Side-chain edits in a minibinder designed against acireductone dioxygenase

The target was a fungal acireductone dioxygenase, an enzyme of methionine salvage. All structures and binding changes described here are computational predictions, not measurements.

Target sequence: MKAYFYDNEPGDQRQDHDSGRPADAGYLSKLGVLYHHCPSLSQVDALAAKRSYRNRDEIVVSPERMGDAYEEKVKMFFNEHLHEDEEIRYILDGEGFFDVRDESDEWVRIRVEKDDLIILPAGIYHRFTTDRNNVSAIDFIQCEKLG

Starting binder sequence: QPYVYLSDGEMKELRRVFREYFRARKAGMSADEAKAQLLADFAEALHSKSLDEHYEIFQQELDKRQ

A model of the two together, with the target as the first chain:
Amino acid sequence: MKAYFYDNEPGDQRQDHDSGRPADAGYLSKLGVLYHHCPSLSQVDALAAKRSYRNRDEIVVSPERMGDAYEEKVKMFFNEHLHEDEEIRYILDGEGFFDVRDESDEWVRIRVEKDDLIILPAGIYHRFTTDRNNVSAIDFIQCEKLG
Amino acid sequence: QPYVYLSDGEMKELRRVFREYFRARKAGMSADEAKAQLLADFAEALHSKSLDEHYEIFQQELDKRQ
Repeated sequence: MKAYFYDNEPGDQRQDHDSGRPADAGYLSKLGVLYHHCPSLSQVDALAAKRSYRNRDEIVVSPERMGDAYEEKVKMFFNEHLHEDEEIRYILDGEGFFDVRDESDEWVRIRVEKDDLIILPAGIYHRFTTDRNNVSAIDFIQCEKLG
Repeated sequence: QPYVYLSDGEMKELRRVFREYFRARKAGMSADEAKAQLLADFAEALHSKSLDEHYEIFQQELDKRQ
């Protein structure tokens, strides 16, 4: 897991967009964004149970799975939004980006890969995309608390 | 599709007000009190919008949950 401020430059959303300004784990923690390395699903299950998570969905984003709809879906996932409850994002396969707004309304980009688990706090504005251009894929689990 | 248009400056204010709303809810403020405080903040920060539009913006944001 690597995090940095978004560069706000035009171009494909799946590019790194690395401003060269790092955002360390302490900064993410101030935003309420928590990180765990989970090499197994049993560790994810234990964490979800400990935090009383009930809903679980698997999201697969790939050109193979989505065909011609892939680019539209990737754009749709990049629409900024918030959730009323905190959520786990756990990466099963591939790489991607979760962007979060900080208290100064700046985008912080979080690069994730297999076994990365992040917890997004309730009410944080965020968006998601795959990494790498048109051939990139990600498979992740999303868990949320019932509010 | 957005039902109420917001400028870039208004969007920044909207995000700030919602961050404060969720901070207050996490600190134990009731949903009714937090909504009332948010609508008061909208009257100041989004003053170009009507009261009906403020209510629509509130619902519009909370309906975006995915």

The 66-residue binder rested its first and third helices on target loops and an adjoining strand region. On helix 1, Phe18 lay against target Leu82, and Phe22 against target Leu82, Glu84 and Gly123. Binder Arg15 formed salt bridges with target Glu80 and Asp105 while touching Tyr125 and the like-charged Arg101. Binder Lys12 and Arg19 also met Asp105, and Arg23 paired with target Glu103. On helix 3, Glu61 hydrogen-bonded to target Tyr125, while Leu62 and Lys64 leaned on target Glu84 and His81, respectively.

1. Following R65G, the binder was predicted to bind more tightly than the starting design. Arg65, on helix 3, had only grazed target His81, His83 and Glu144, whereas glycine made a backbone hydrogen bond to His83. Removing the side chain may have let the main chain approach more closely. The edit was kept.

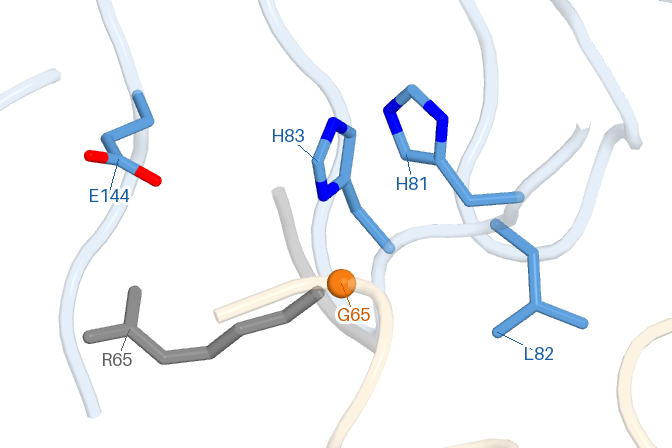
R65G near target His81, Leu82, His83 and Glu144, with the old side chain gray, the new residue orange and target residues blue. Each close-up shows one of several predicted models, with close polar atoms joined by dashes; the discussion ignores those that don't recur across predictions.

2. The R19A+F22L+L62H+K64I variant was computed to bind far more loosely than the best design so far and could not be placed reliably. It replaced the arginine paired with target Asp105, the ring against Leu82 and the leucine against Glu84 all at once, so no single edit could be blamed.

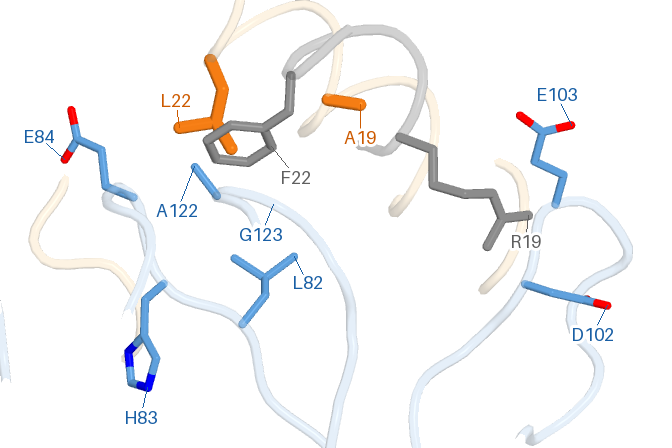
F22L and R19A with target Leu82, His83, Glu84, Asp102, Glu103, Ala122 and Gly123.

3. The F18M variant was expected to bind about the same and was not retained. Flexible, nonpolar methionine covered target Leu82 and Tyr125 as the ring had. Other contacts were traded: binder Arg25 gained a salt bridge to target Glu84, while Arg15 lost its bridge to Glu80.

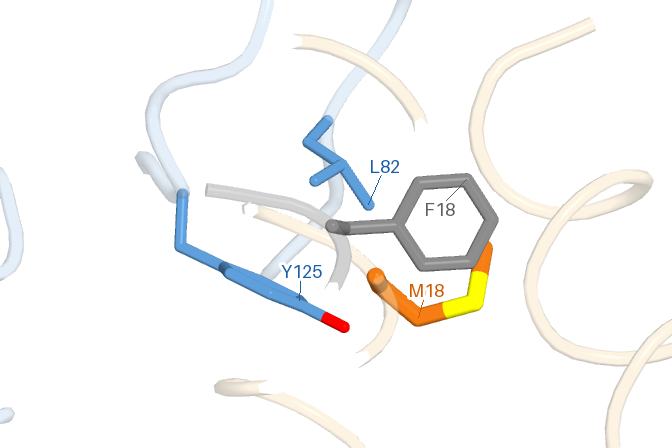
F18M beside target Leu82 and Tyr125.

4. After R19E+L62Y, predicted binding moved sharply downward, and no dependable pose emerged. Glutamate at binder position 19 would probably repel target Asp105, the arginine's former partner, and tyrosine might crowd target Glu84. The two effects were not separated.

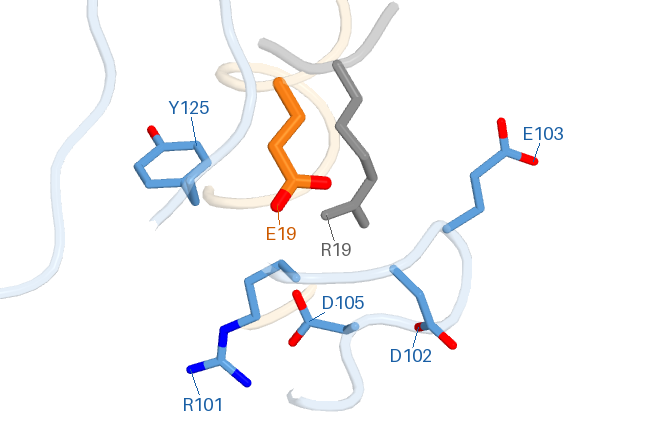
R19E, laid onto the earlier design's pose, near target Arg101, Asp102, Glu103, Asp105 and Tyr125.

5. F18I+E61I greatly weakened predicted binding and left the binder's placement uncertain. Isoleucine's side chain could not reproduce the hydrogen bond from binder Glu61 to target Tyr125, and its branched shape may also have fitted poorly where Phe18 had met Leu82.

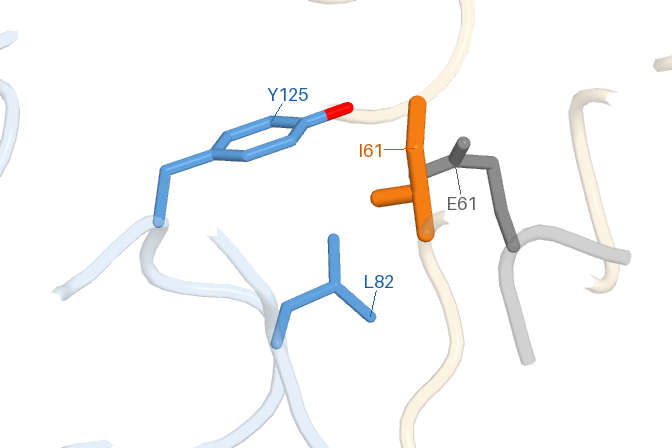
E61I beside target Leu82 and Tyr125.

6. Following L62R, the binder was predicted to bind far less tightly, with no trustworthy pose. Arginine might seem a natural partner for target Glu84, but leucine had rested against that residue, suggesting that compact nonpolar packing mattered more here than opposite charge.

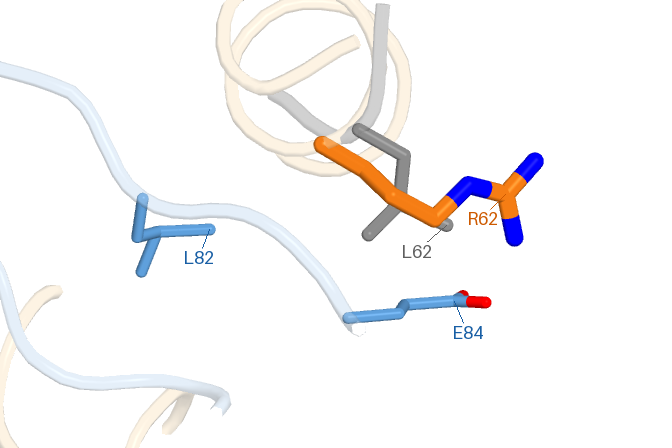
L62R beside target Leu82 and Glu84.

7. The R23K variant was computed to bind more tightly and became the best design so far. Lysine preserved both the positive charge on helix 1 and the salt bridge to target Glu103, so the contacts did not explain the gain.

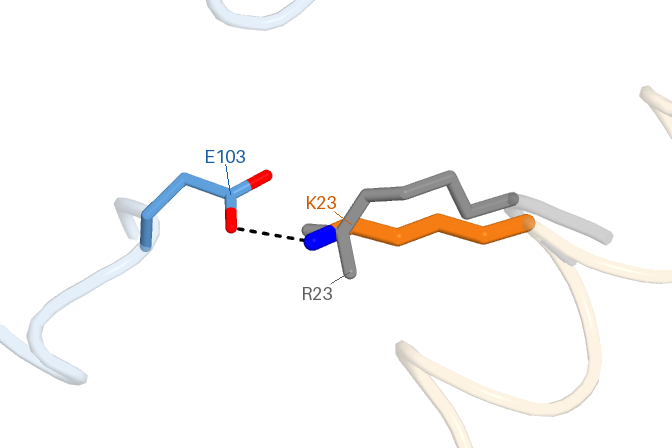
R23K beside target Glu103.

8. The E33A variant was expected to bind about as well as the best design so far and was set aside. Neither glutamate nor alanine at this helix 2 position made lasting contact with the target, consistent with a neutral result.

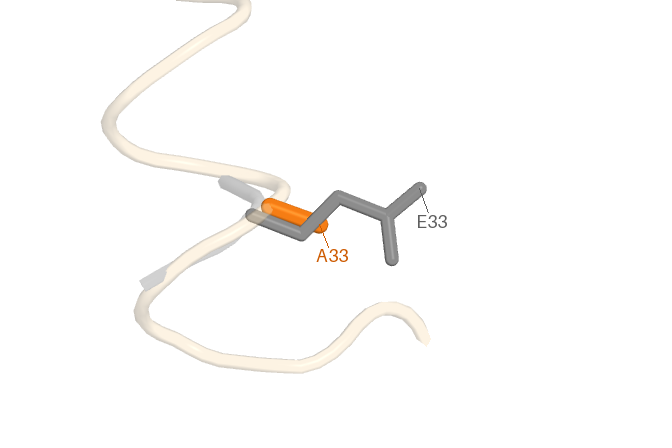
E33A, with no target residue near enough to be drawn.

9. After F22R, modelled binding fell steeply. The binder's ring had covered target Leu82, Glu84, Ala122 and Gly123, but arginine lay against Pro121 and Ile124 in a shifted pose. Binder Gly65 also lost its hydrogen bond to target His83. A flexible, charged chain apparently could not replace the broad aromatic face.

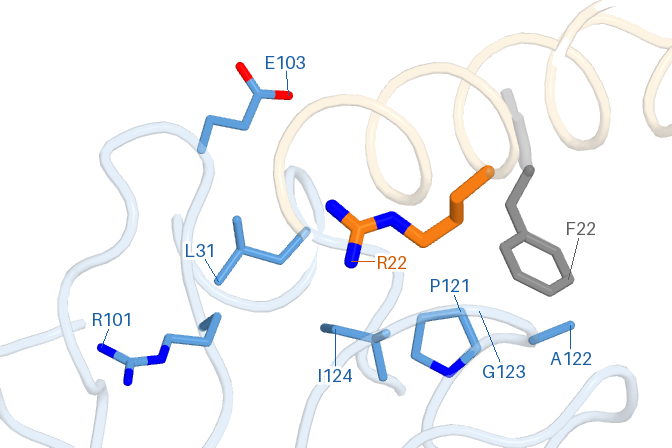
F22R with target residues including Pro121, Ala122, Gly123 and Ile124.

10. F22V greatly weakened predicted binding. Valine reached the same target residues as phenylalanine but probably filled the space less completely. Despite new contacts elsewhere on helix 1, binder Lys23 lost its salt bridge to target Glu103, and Leu62 lost contact with target Glu84. Nonpolar character alone appeared insufficient.

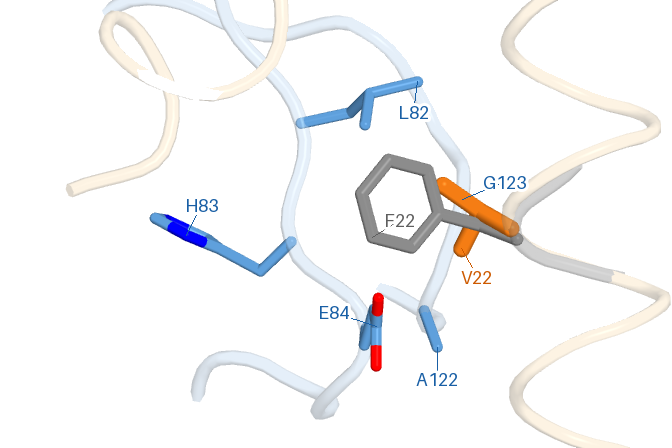
F22V, with the old binder laid onto the new pose, near target Leu82, His83, Glu84, Ala122 and Gly123.

11. Following K64R, the binder was predicted to bind less tightly. Lysine on helix 3 had only brushed target Glu80 and His81, while arginine hydrogen-bonded to the Glu80 backbone and rested on His81. Binder Lys12, however, lost contact with target Asp105, so the local gain may have carried a cost elsewhere.

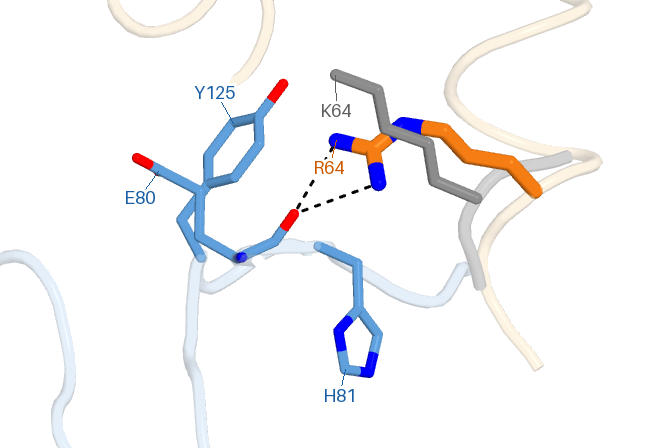
K64R near target Glu80, His81 and Tyr125.

12. The R15Y+R19L variant was computed to bind far more loosely and had no reliable placement. Both edits removed positive charge from helix 1, where the arginines had formed salt bridges with target Glu80 and Asp105. That acidic surface was probably left without suitable partners.

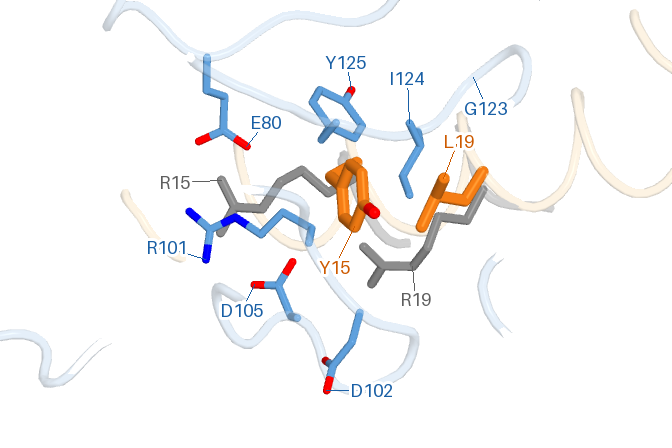
R15Y+R19L, laid onto the earlier design's pose, with target residues including Glu80, Arg101, Asp105 and Tyr125.

13. The L14V+H47P variant was expected to bind better, and both edits were carried forward. Valine on helix 1, like leucine, scarcely reached target Tyr125, and binder loop position 47 made no stable target contact. Tyr125 gained packing from binder Met11 and lost it from Glu61. Proline may have stiffened the loop, but neither edit was tested alone.

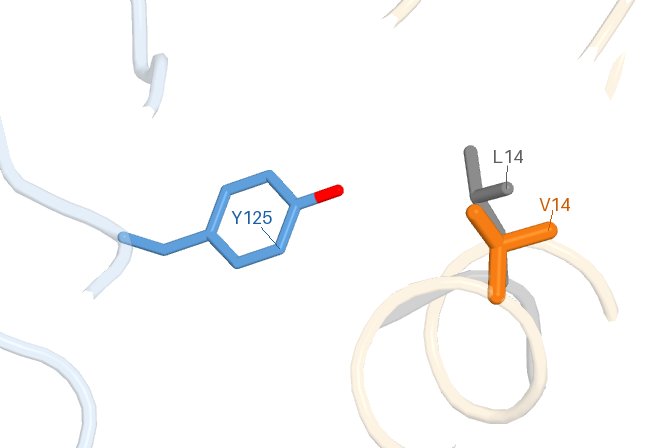
L14V near target Tyr125.

14. After F18M+D32A+Y55K+E56A, predicted binding moved upward, and all four edits were kept. Met18 preserved the contacts with target Leu82 and Tyr125, while the other positions, on helices 2 and 3, had no lasting target contact. Binder Arg19 gained packing against target Asp105, and Met11 left Tyr125. F18M alone had been neutral in an earlier design, so the source of the gain remained unclear.

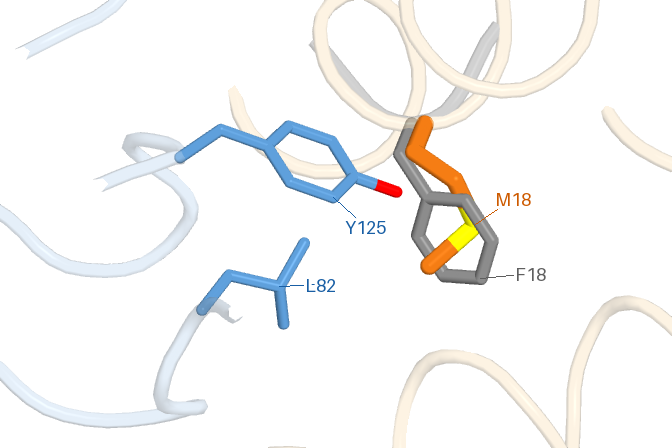
F18M with target Leu82 and Tyr125.

15. M18F+F22I+E61K+L62F greatly weakened predicted binding and shifted the pose. Binder Ile22 reached target Leu82 and Gly123 but no longer Glu84 or Ala122. Lys61 exchanged the hydrogen bond to target Tyr125 for a backbone bond to Leu82, and Phe62 spread across target Leu82, His83 and Glu84. The new contacts apparently did not offset the losses, which included the salt bridge from binder Lys23.

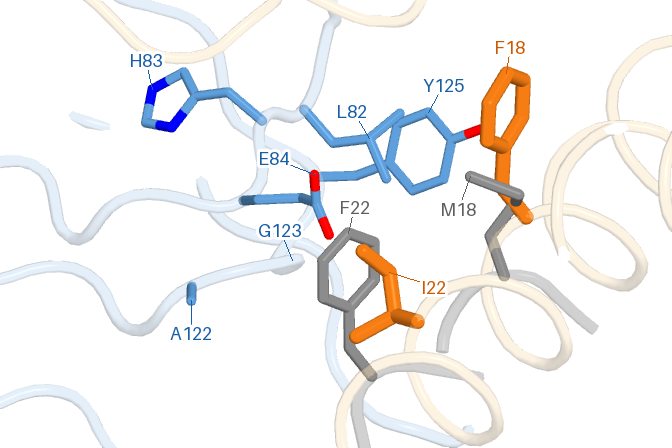
F22I and M18F near target Leu82, His83, Glu84, Ala122, Gly123 and Tyr125.

16. Following L62R, now made on the updated design, the binder was again predicted to bind far less tightly. Arginine only skimmed target Glu84 and formed no salt bridge, while binder Gly65 lost its bond to target His83. This supported the inference that leucine's fit mattered more than charge.

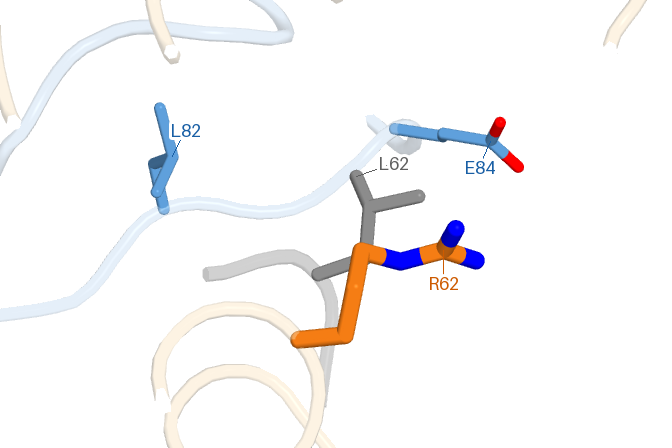
L62R with target Leu82 and Glu84.

17. The R15Y variant was computed to bind far more loosely and could not be positioned with confidence. This edit was thus damaging even with binder Arg19 intact, probably because neutral tyrosine could not bridge target Glu80 and Asp105. Any relief from repulsion by target Arg101 did not compensate.

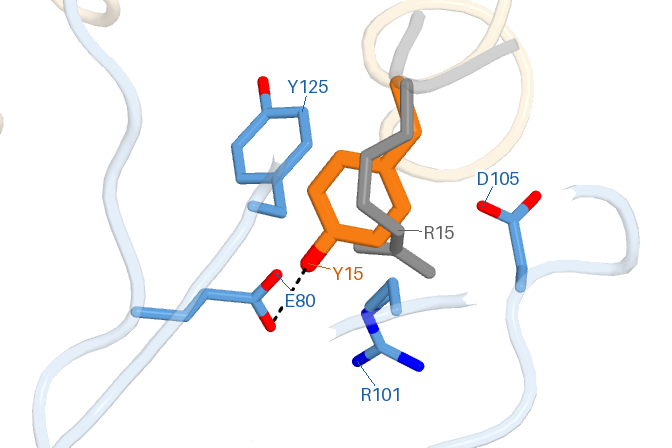
R15Y near target Glu80, Arg101, Asp105 and Tyr125.

18. The E61I variant was expected to bind much worse. Isoleucine lay against target Leu82 but gave up the hydrogen bond to Tyr125, which now met binder Met11 instead of Met18. Nonpolar contact seemed a poor substitute for that bond, and this edit may have accounted for much of the loss with F18I+E61I.

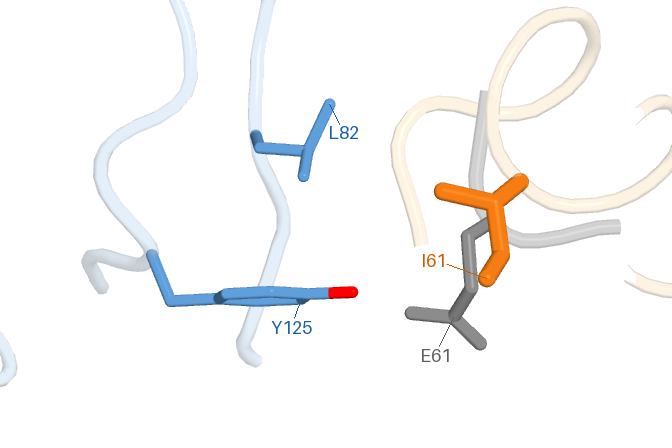
E61I with target Leu82 and Tyr125.

The best design overall was variant 14, which carried L14V+F18M+R23K+D32A+H47P+Y55K+E56A+R65G and was predicted to bind far better than the start, with a confidently modelled interface.

Final binder sequence: QPYVYLSDGEMKEVRRVMREYFKARKAGMSAAEAKAQLLADFAEALPSKSLDEHKAIFQQELDKGQ

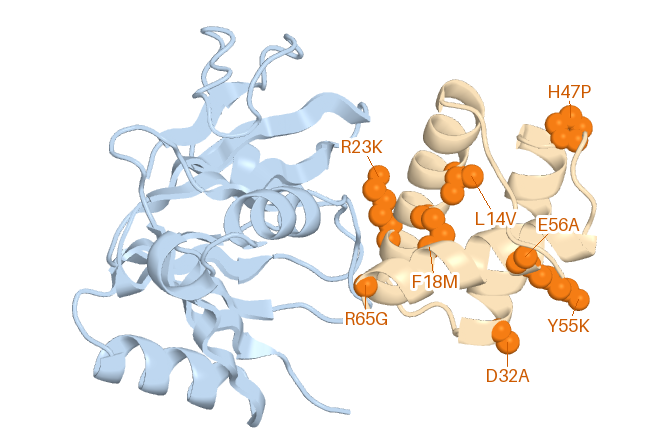
The final complex, with the target pale blue, the binder pale orange and side chains that differ from the start as orange spheres.

For this target, the predictions favored a first helix that combined positive charge with nonpolar packing. Binder Arg15 bridged target Glu80 and Asp105, and Arg19, never edited alone, also paired with Asp105. Position 23 did better with lysine than arginine opposite target Glu103. Position 22 called for phenylalanine's broad ring over target Leu82, Glu84, Ala122 and Gly123, whereas position 18 accepted either methionine or phenylalanine.

On helix 3, the predictions favored Glu61 for its hydrogen bond to target Tyr125, Leu62 against target Glu84, lysine over arginine at position 64, and Gly65 with its backbone bond to target His83. They argued against removing the charge at position 15, placing a small or charged side chain at 22, making 61 nonpolar, or putting arginine at 62 merely because an acid lay nearby.